Biochemist: The target is a TrmB family transcriptional regulator from Halobacteria, with the sequence MTVLGELGLSSYEEKVYRTLLVTGSVTAAELSDTSGVPKGRIYDVVNGLEARNLIWRQSSDPNRYAAVQPESVVD

The starting minibinder is QKKKEKNFFKKNRGIVKEYLKLIFNNPKFSSKLPSLSPESLRMIRDFVLSGGFSEEVFEIFMEIIMSFSLEELFELVIEYRKKQ

Predicted structure:
């Protein structure tokens, strides 16, 4: 069991979050491509992570997403 | 190309290279690697030394990232950012 599993994350949510940690700021399309999470699922996944304060959305066209700094999560 | 490369890492292959260098050169991270075939190890070495990026190198990198504990991954990301 992972720490993220203890937080109730789905496997898609964990996959996206780990991808964001290493990529830095990316669009949802880039995230779907790199994480392998289907394009039809990516927005539900990022919404779940955002609601948990694990990622944040940067307003732009298209929007970009970034992982909250690891230090902030484990504090 | 035989397969479409991942667009982000194709543009940013240096990120993958620096992470792989960190992982393979630091026993804290290299001791936690999943079992990799000799072919996978050769492909990583070739990429790090000569820059031949491929879908296979990306897939190996993602396999490694998914295999680490979250704590290990956080430590890796922090270490990467210190070198920026």
């Amino acid at each position: 069991m992972t720490v993220l599993g203890e937080l109730g994350l789905s496997s898609y949510e964990e996959k996206v979050y780990r991808t964001l940690l290493v990529t830095g700021s990316v669009t949802a399309a880039e995230l779907s491509d790199t994480s392998g999470v289907p394009k039809g699922r990516i927005y539900d996944v990022v919404n779940g992570l955002e609601a948990r304060n694990l990622i944040w959305r940067q307003s732009s066209d298209p929007n970009r997403y970034a992982a909250v700094q690891p230090e902030s999560v484990v504090d | 190309q035989k397969k479409k490369e991942k667009n982000f890492f194709k543009k940013n292959r240096g990120i993958v290279k620096e992470y792989l260098k960190l992982i393979f050169n630091n026993p804290k991270f290299s001791s936690k690697l999943p079992s990799l075939s000799p072919e996978s190890l050769r492909m990583i070495r070739d990429f790090v030394l000569s820059g031949g990026f491929s879908e296979e190198v990306f897939e190996i990198f993602m396999e490694i990232i998914m295999s680490f504990s979250l704590e290990e991954l956080f430590e890796l990301v922090i270490e990467y950012r210190k070198k920026q």

Structural biologist: All the structures and binding changes here are computed, not measured.

Biochemist: Consider E5L, N7I, I65K and F68M in the binder. Do they raise, lower or preserve predicted binding?

Structural biologist: They lower it sharply, leaving no reliable pose. The binder's Ile65 lies against target Val22, with its backbone hydrogen-bonded to target Arg18. Lysine may bring an unwelcome positive charge there, but this trial cannot single it out.

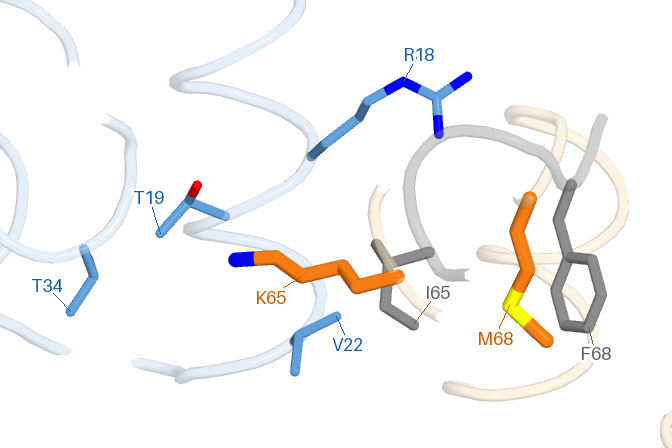
I65K and F68M near target Arg18 and Val22, with old side chains gray, new ones orange and target residues blue. Throughout, dashed lines are the polar contacts of just the one model drawn; the description keeps to bonds found in a majority of the models.

Biochemist: Does F58W hurt binding?

Structural biologist: No, it is predicted to help, and becomes the running best. Phenylalanine touches only target Thr34. Tryptophan also reaches Thr19 and Thr23 and hydrogen-bonds to the Thr34 backbone, so its larger ring and NH group probably suit this threonine patch. The binder's Arg81 also gains a salt bridge to target Glu71.

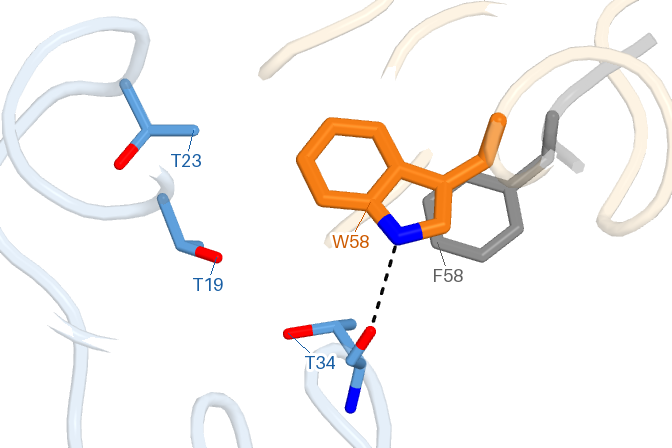
F58W with target Thr19, Thr23 and Thr34.

Biochemist: Can a variant with K11R, Y19M, W58F and F68M out-bind the running best?

Structural biologist: No, it falls short in the model. Binder positions 11, 19 and 68 keep their main contacts, but Phe58 only grazes target Thr34. Losing tryptophan's reach and hydrogen bond is the likeliest cause.

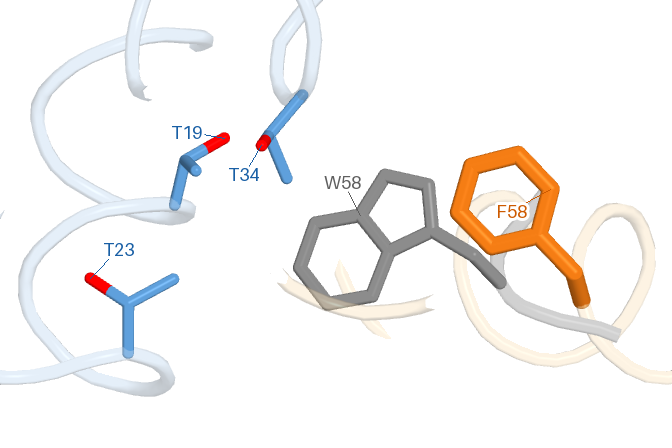
W58F with target Thr19, Thr23 and Thr34.

Biochemist: Do I15M and Y19R leave binding unchanged?

Structural biologist: No, predicted binding goes down. Met15 sits closer against target Val22 than isoleucine does and reaches Thr23, while Arg19 adds a hydrogen bond to the Val22 backbone. However, the binder's Asn12, Trp58 and Ile78 each lose a contact, which may outweigh those gains.

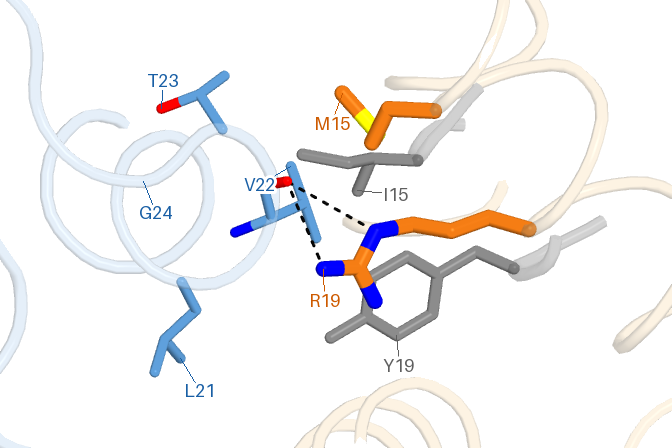
I15M and Y19R beside target Val22 and Thr23.

Biochemist: Consider E5D, K11L, L70R and E71S. Which way does binding move?

Structural biologist: Far down in the prediction, with no dependable pose. K11L removes a salt bridge to target Glu30, and L70R puts a charge where leucine rests on target Leu4 and Tyr17. Either could be costly.

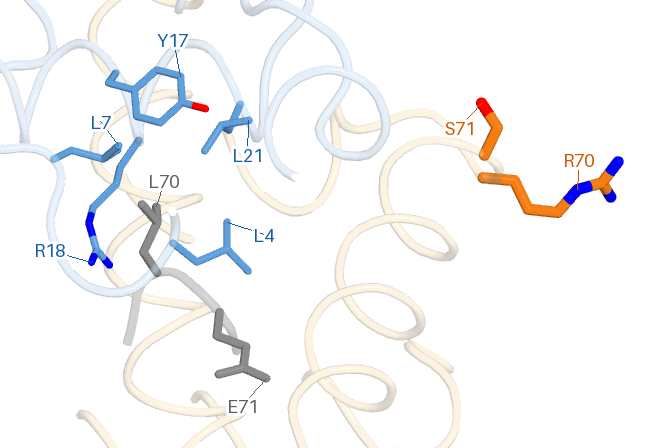
L70R and E71S, laid onto the earlier pose, near target Leu4 and Tyr17.

Biochemist: Do K11R, I15R, F68M and S69T hurt binding?

Structural biologist: No, the model says they help, and all four carry forward. Arg11 keeps the salt bridge to target Glu30, Met68 keeps the backbone hydrogen bond to target Arg18, and Thr69 still just brushes it. Arg15 newly rests on target Thr23. That may contribute, but no substitution is isolated.

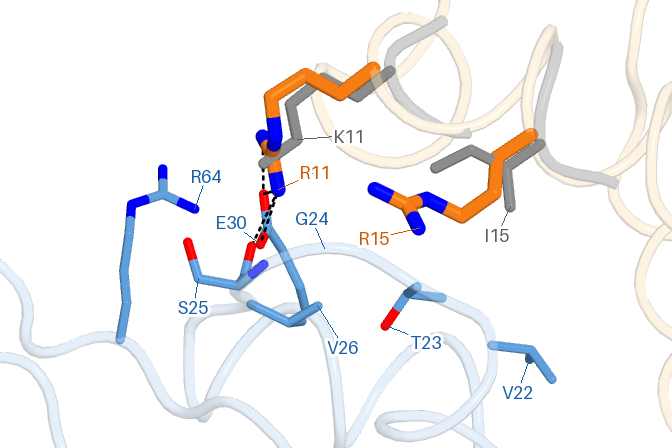
K11R and I15R with target Thr23, Glu30 and Arg64.

Biochemist: Can the variant with M68D and V77M beat the running best?

Structural biologist: No, it is predicted to fall far short, without a trustworthy pose. The binder's Val77 fits against target Leu21 and Pro70, where methionine may be too long. Aspartate might also disturb the binder loop that holds target Arg18.

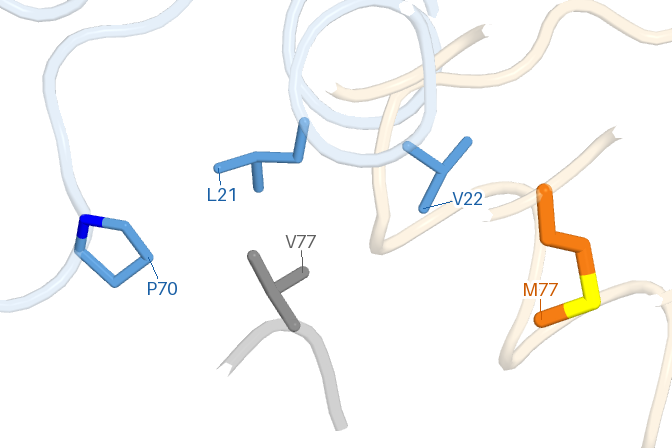
V77M, laid onto the earlier pose, beside target Leu21 and Pro70.

Biochemist: Do F9I and R81Q leave binding as it is?

Structural biologist: No, computed binding drops. Binder position 9 hardly engages the target either way. Neutral Gln81 gives up the salt bridge to target Glu71 and the contact with Gln69, and the binder's Trp58 loses its hold on target Thr34. Both losses could matter.

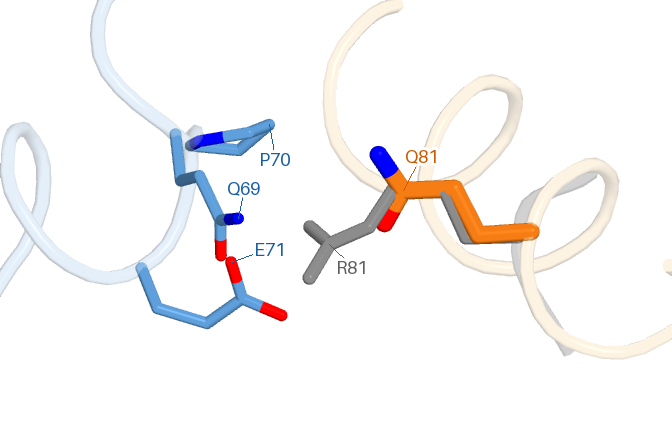
R81Q with target Gln69 and Glu71.

Biochemist: Consider Y19E, M66Q, T69S and F74L. Is binding raised, lowered or preserved?

Structural biologist: Greatly lowered in the model, which cannot place the binder with confidence. The binder's Phe74 spans target Tyr17, Leu21, Pro70 and Val73, a hydrophobic patch that leucine probably fills less well. Y19E also sets a charge beside target Val22, so the blame is uncertain.

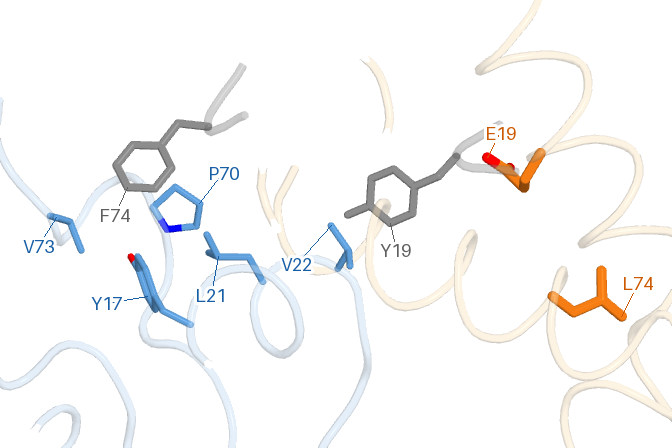
F74L and Y19E, laid onto the earlier pose, with target Tyr17, Leu21 and Val22.

Biochemist: Do R11E, R15M, M68A and F74M hurt binding?

Structural biologist: Yes, the predicted loss is large, and the pose shifts. Glu11 faces target Glu30 with a like charge instead of a salt bridge, and Met74 loses target Tyr17 and Val73. Both look damaging, whereas Met15 and Ala68 keep their positions' contacts.

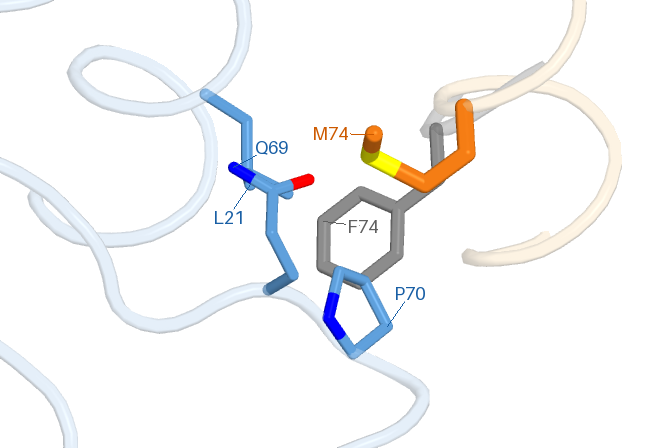
F74M near target Leu21 and Pro70, with the old binder laid onto the new pose.

Biochemist: Can a variant with K6A, M62N, M66S and I78V out-bind the running best?

Structural biologist: No, it is expected to bind less well. Ala6 loses a salt bridge to target Asp33. The binder's methionines lie along target Glu14, Lys15, Arg18 and Thr19, and their short polar replacements barely reach the target. Val78 also makes lighter contact, so the losses probably add up.

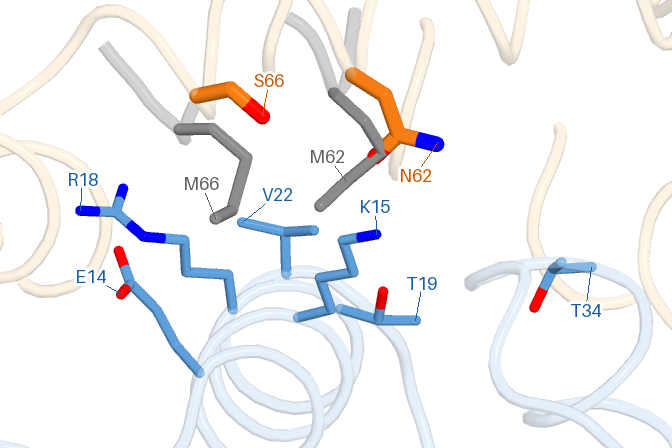
M66S and M62N with target Lys15, Arg18 and Thr19.

Biochemist: Do F8H, R11H, I65D and M66T leave binding unchanged?

Structural biologist: No, predicted binding falls steeply and no clear pose emerges. The binder's Phe8 covers target Thr23, Val26, Glu30 and Thr34, which may suit polar histidine poorly. The other substitutions also alter residues that touch the target, so the causes cannot be separated.

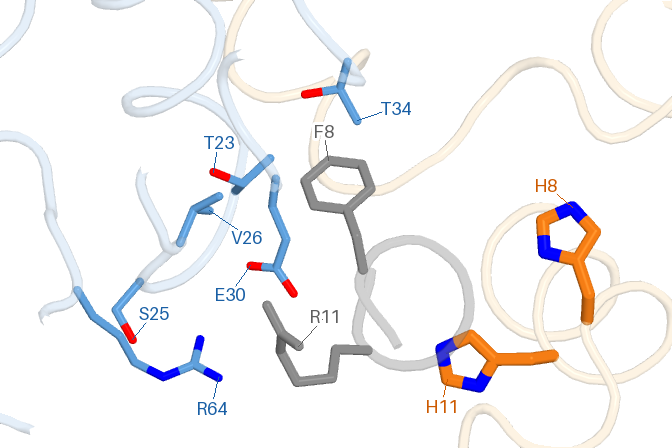
F8H and R11H, laid onto the earlier pose, near target Val26 and Glu30.

Biochemist: Consider F9W and W58M. What happens to binding?

Structural biologist: The model lowers it sharply. Trp9 newly reaches target Thr23 and Thr34, but Met58 has no lasting contact. A tryptophan arriving from another helix apparently cannot replace Trp58's packing and hydrogen bond.

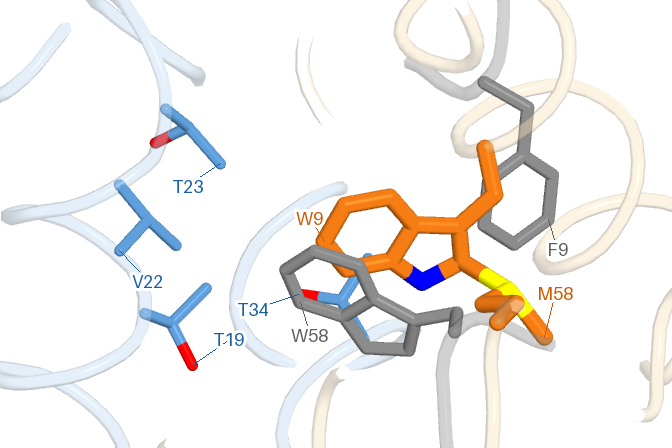
W58M and F9W with target Thr19, Thr23 and Thr34.

Biochemist: Does I78V alone hurt binding?

Structural biologist: No, predicted binding is essentially unchanged, and the running best stays. Valine loses target Glu71 but keeps Pro70, suggesting that isoleucine's extra carbon adds little, and that the earlier loss involving I78V came from the accompanying substitutions.

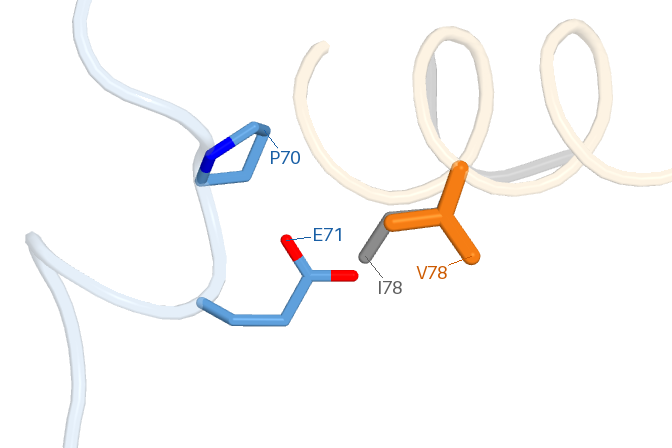
I78V with target Pro70 and Glu71.

Biochemist: Can a variant with M62Q, L70K, I78Q and R81M overtake the running best?

Structural biologist: No, it trails in the prediction. Gln62 hydrogen-bonds to the target's Thr34 backbone and Gln78 to its Glu71, but they give up packing on Arg18, Thr19 and Pro70. Lys70 leaves target Val3 and Tyr17, and Met81 loses the salt bridge. The new bonds seemingly cannot compensate.

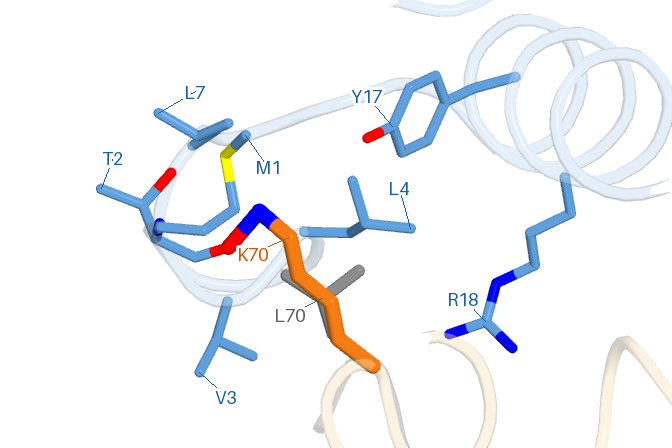
L70K near target Thr2, Val3, Leu4 and Tyr17.

Biochemist: Do F8W, I65M, M68Q and L70F leave binding unchanged?

Structural biologist: No, computed binding drops heavily, with no credible pose. The binder's Phe8, Ile65 and Leu70 all pack against the target, and their replacements remain hydrophobic. Shape may therefore matter too, though Gln68 could be responsible instead.

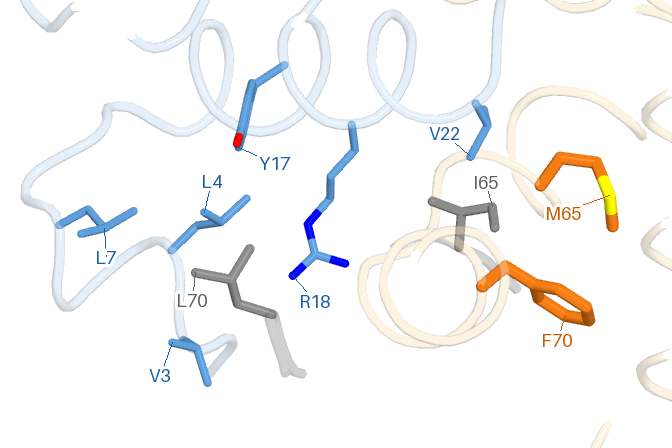
L70F and I65M, laid onto the earlier pose, near target Leu4, Tyr17 and Val22.

Biochemist: Consider M68E. Does it raise, lower or preserve binding?

Structural biologist: It lowers predicted binding drastically, and the pose becomes uncertain. Met68 binds target Arg18 through its backbone, so the contacts do not explain this. Perhaps a nonpolar side chain supports the binder's loop, since the aspartate and glutamine variants also lose their pose.

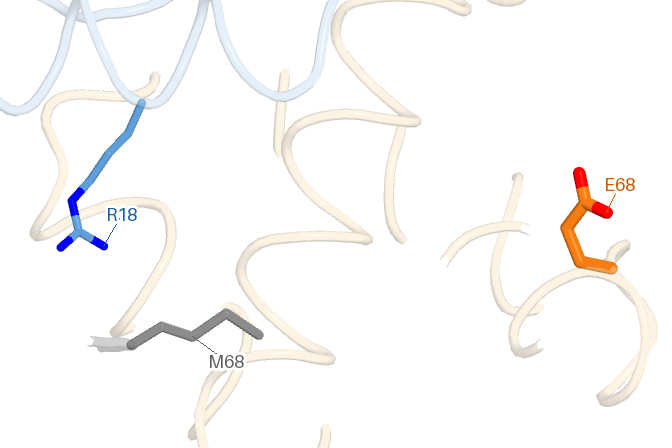
M68E, laid onto the earlier pose, beside target Arg18.

Biochemist: Does V77W hurt binding?

Structural biologist: Yes, in the model it does. Tryptophan keeps target Leu21 and Pro70 and adds Gln69, but the binder's Ile78 loses its contacts and Phe74 trades target Val73 for Leu4. The bulky ring probably displaces its neighbors.

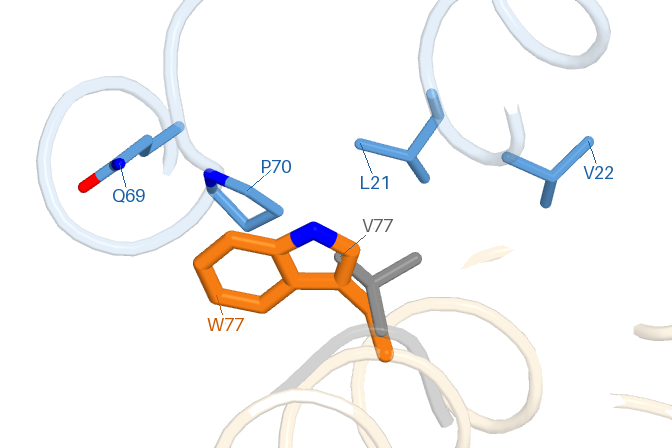
V77W with target Leu21, Gln69 and Pro70.

Biochemist: Can the variant with K4R and N12E out-bind the running best?

Structural biologist: Yes, it is predicted to, and takes over as the running best. Lys4 has no stable contact, whereas Arg4 lies on target Ala29 and Glu30 and forms a salt bridge with Asp33, despite the nearby target Lys39. Glu12 keeps target Thr23 and adds a hydrogen bond to the Gly24 backbone. Either or both could explain the gain.

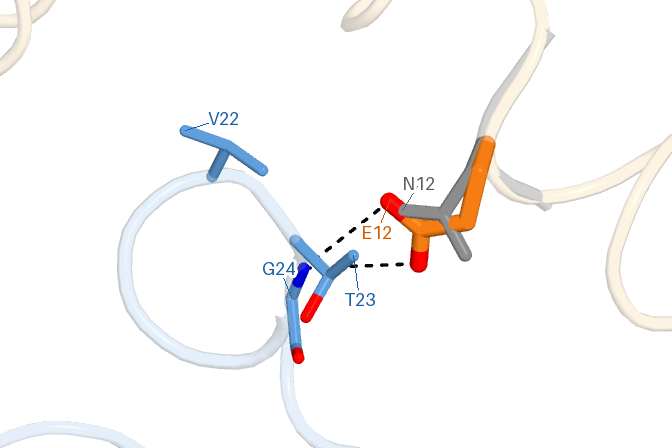
N12E with target Thr23 and Gly24.

Biochemist: Which design is best overall?

Structural biologist: That one, which carries K4R, K11R, N12E, I15R, F58W, F68M and S69T and is predicted to bind far better than the start. Its sequence is QKKREKNFFKRERGRVKEYLKLIFNNPKFSSKLPSLSPESLRMIRDFVLSGGFSEEVWEIFMEIIMSMTLEELFELVIEYRKKQ

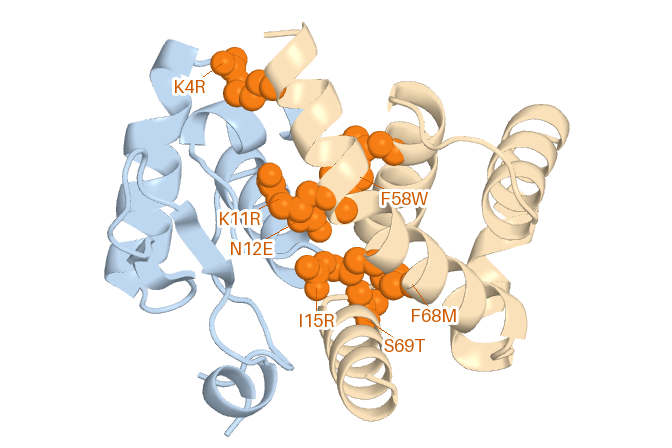
The final complex, with the target pale blue, the binder pale orange and side chains that differ from the start as orange spheres.

Biochemist: What does this target want from a binder?

Structural biologist: The predictions favor a well-fitted hydrophobic face. The clearest preference is tryptophan at binder position 58, against the target's threonines. The best design also keeps Phe8 on target Val26, Ile65 on Val22, Met66 along Lys15 and Arg18, and Leu70, Leu73, Phe74 and Val77 on the patch running from Val3 through Leu21 to Pro70. Binder position 78 accepts isoleucine or valine.

Around that face, the predictions favor positive side chains at binder positions 4 and 11, facing target Asp33 and Glu30, with Glu12 and Arg15 by target Thr23, though this evidence comes from combined substitutions. They disfavor an acid at binder position 68, a bulky ring at 77 and, less certainly, trading hydrophobic packing for polar contacts.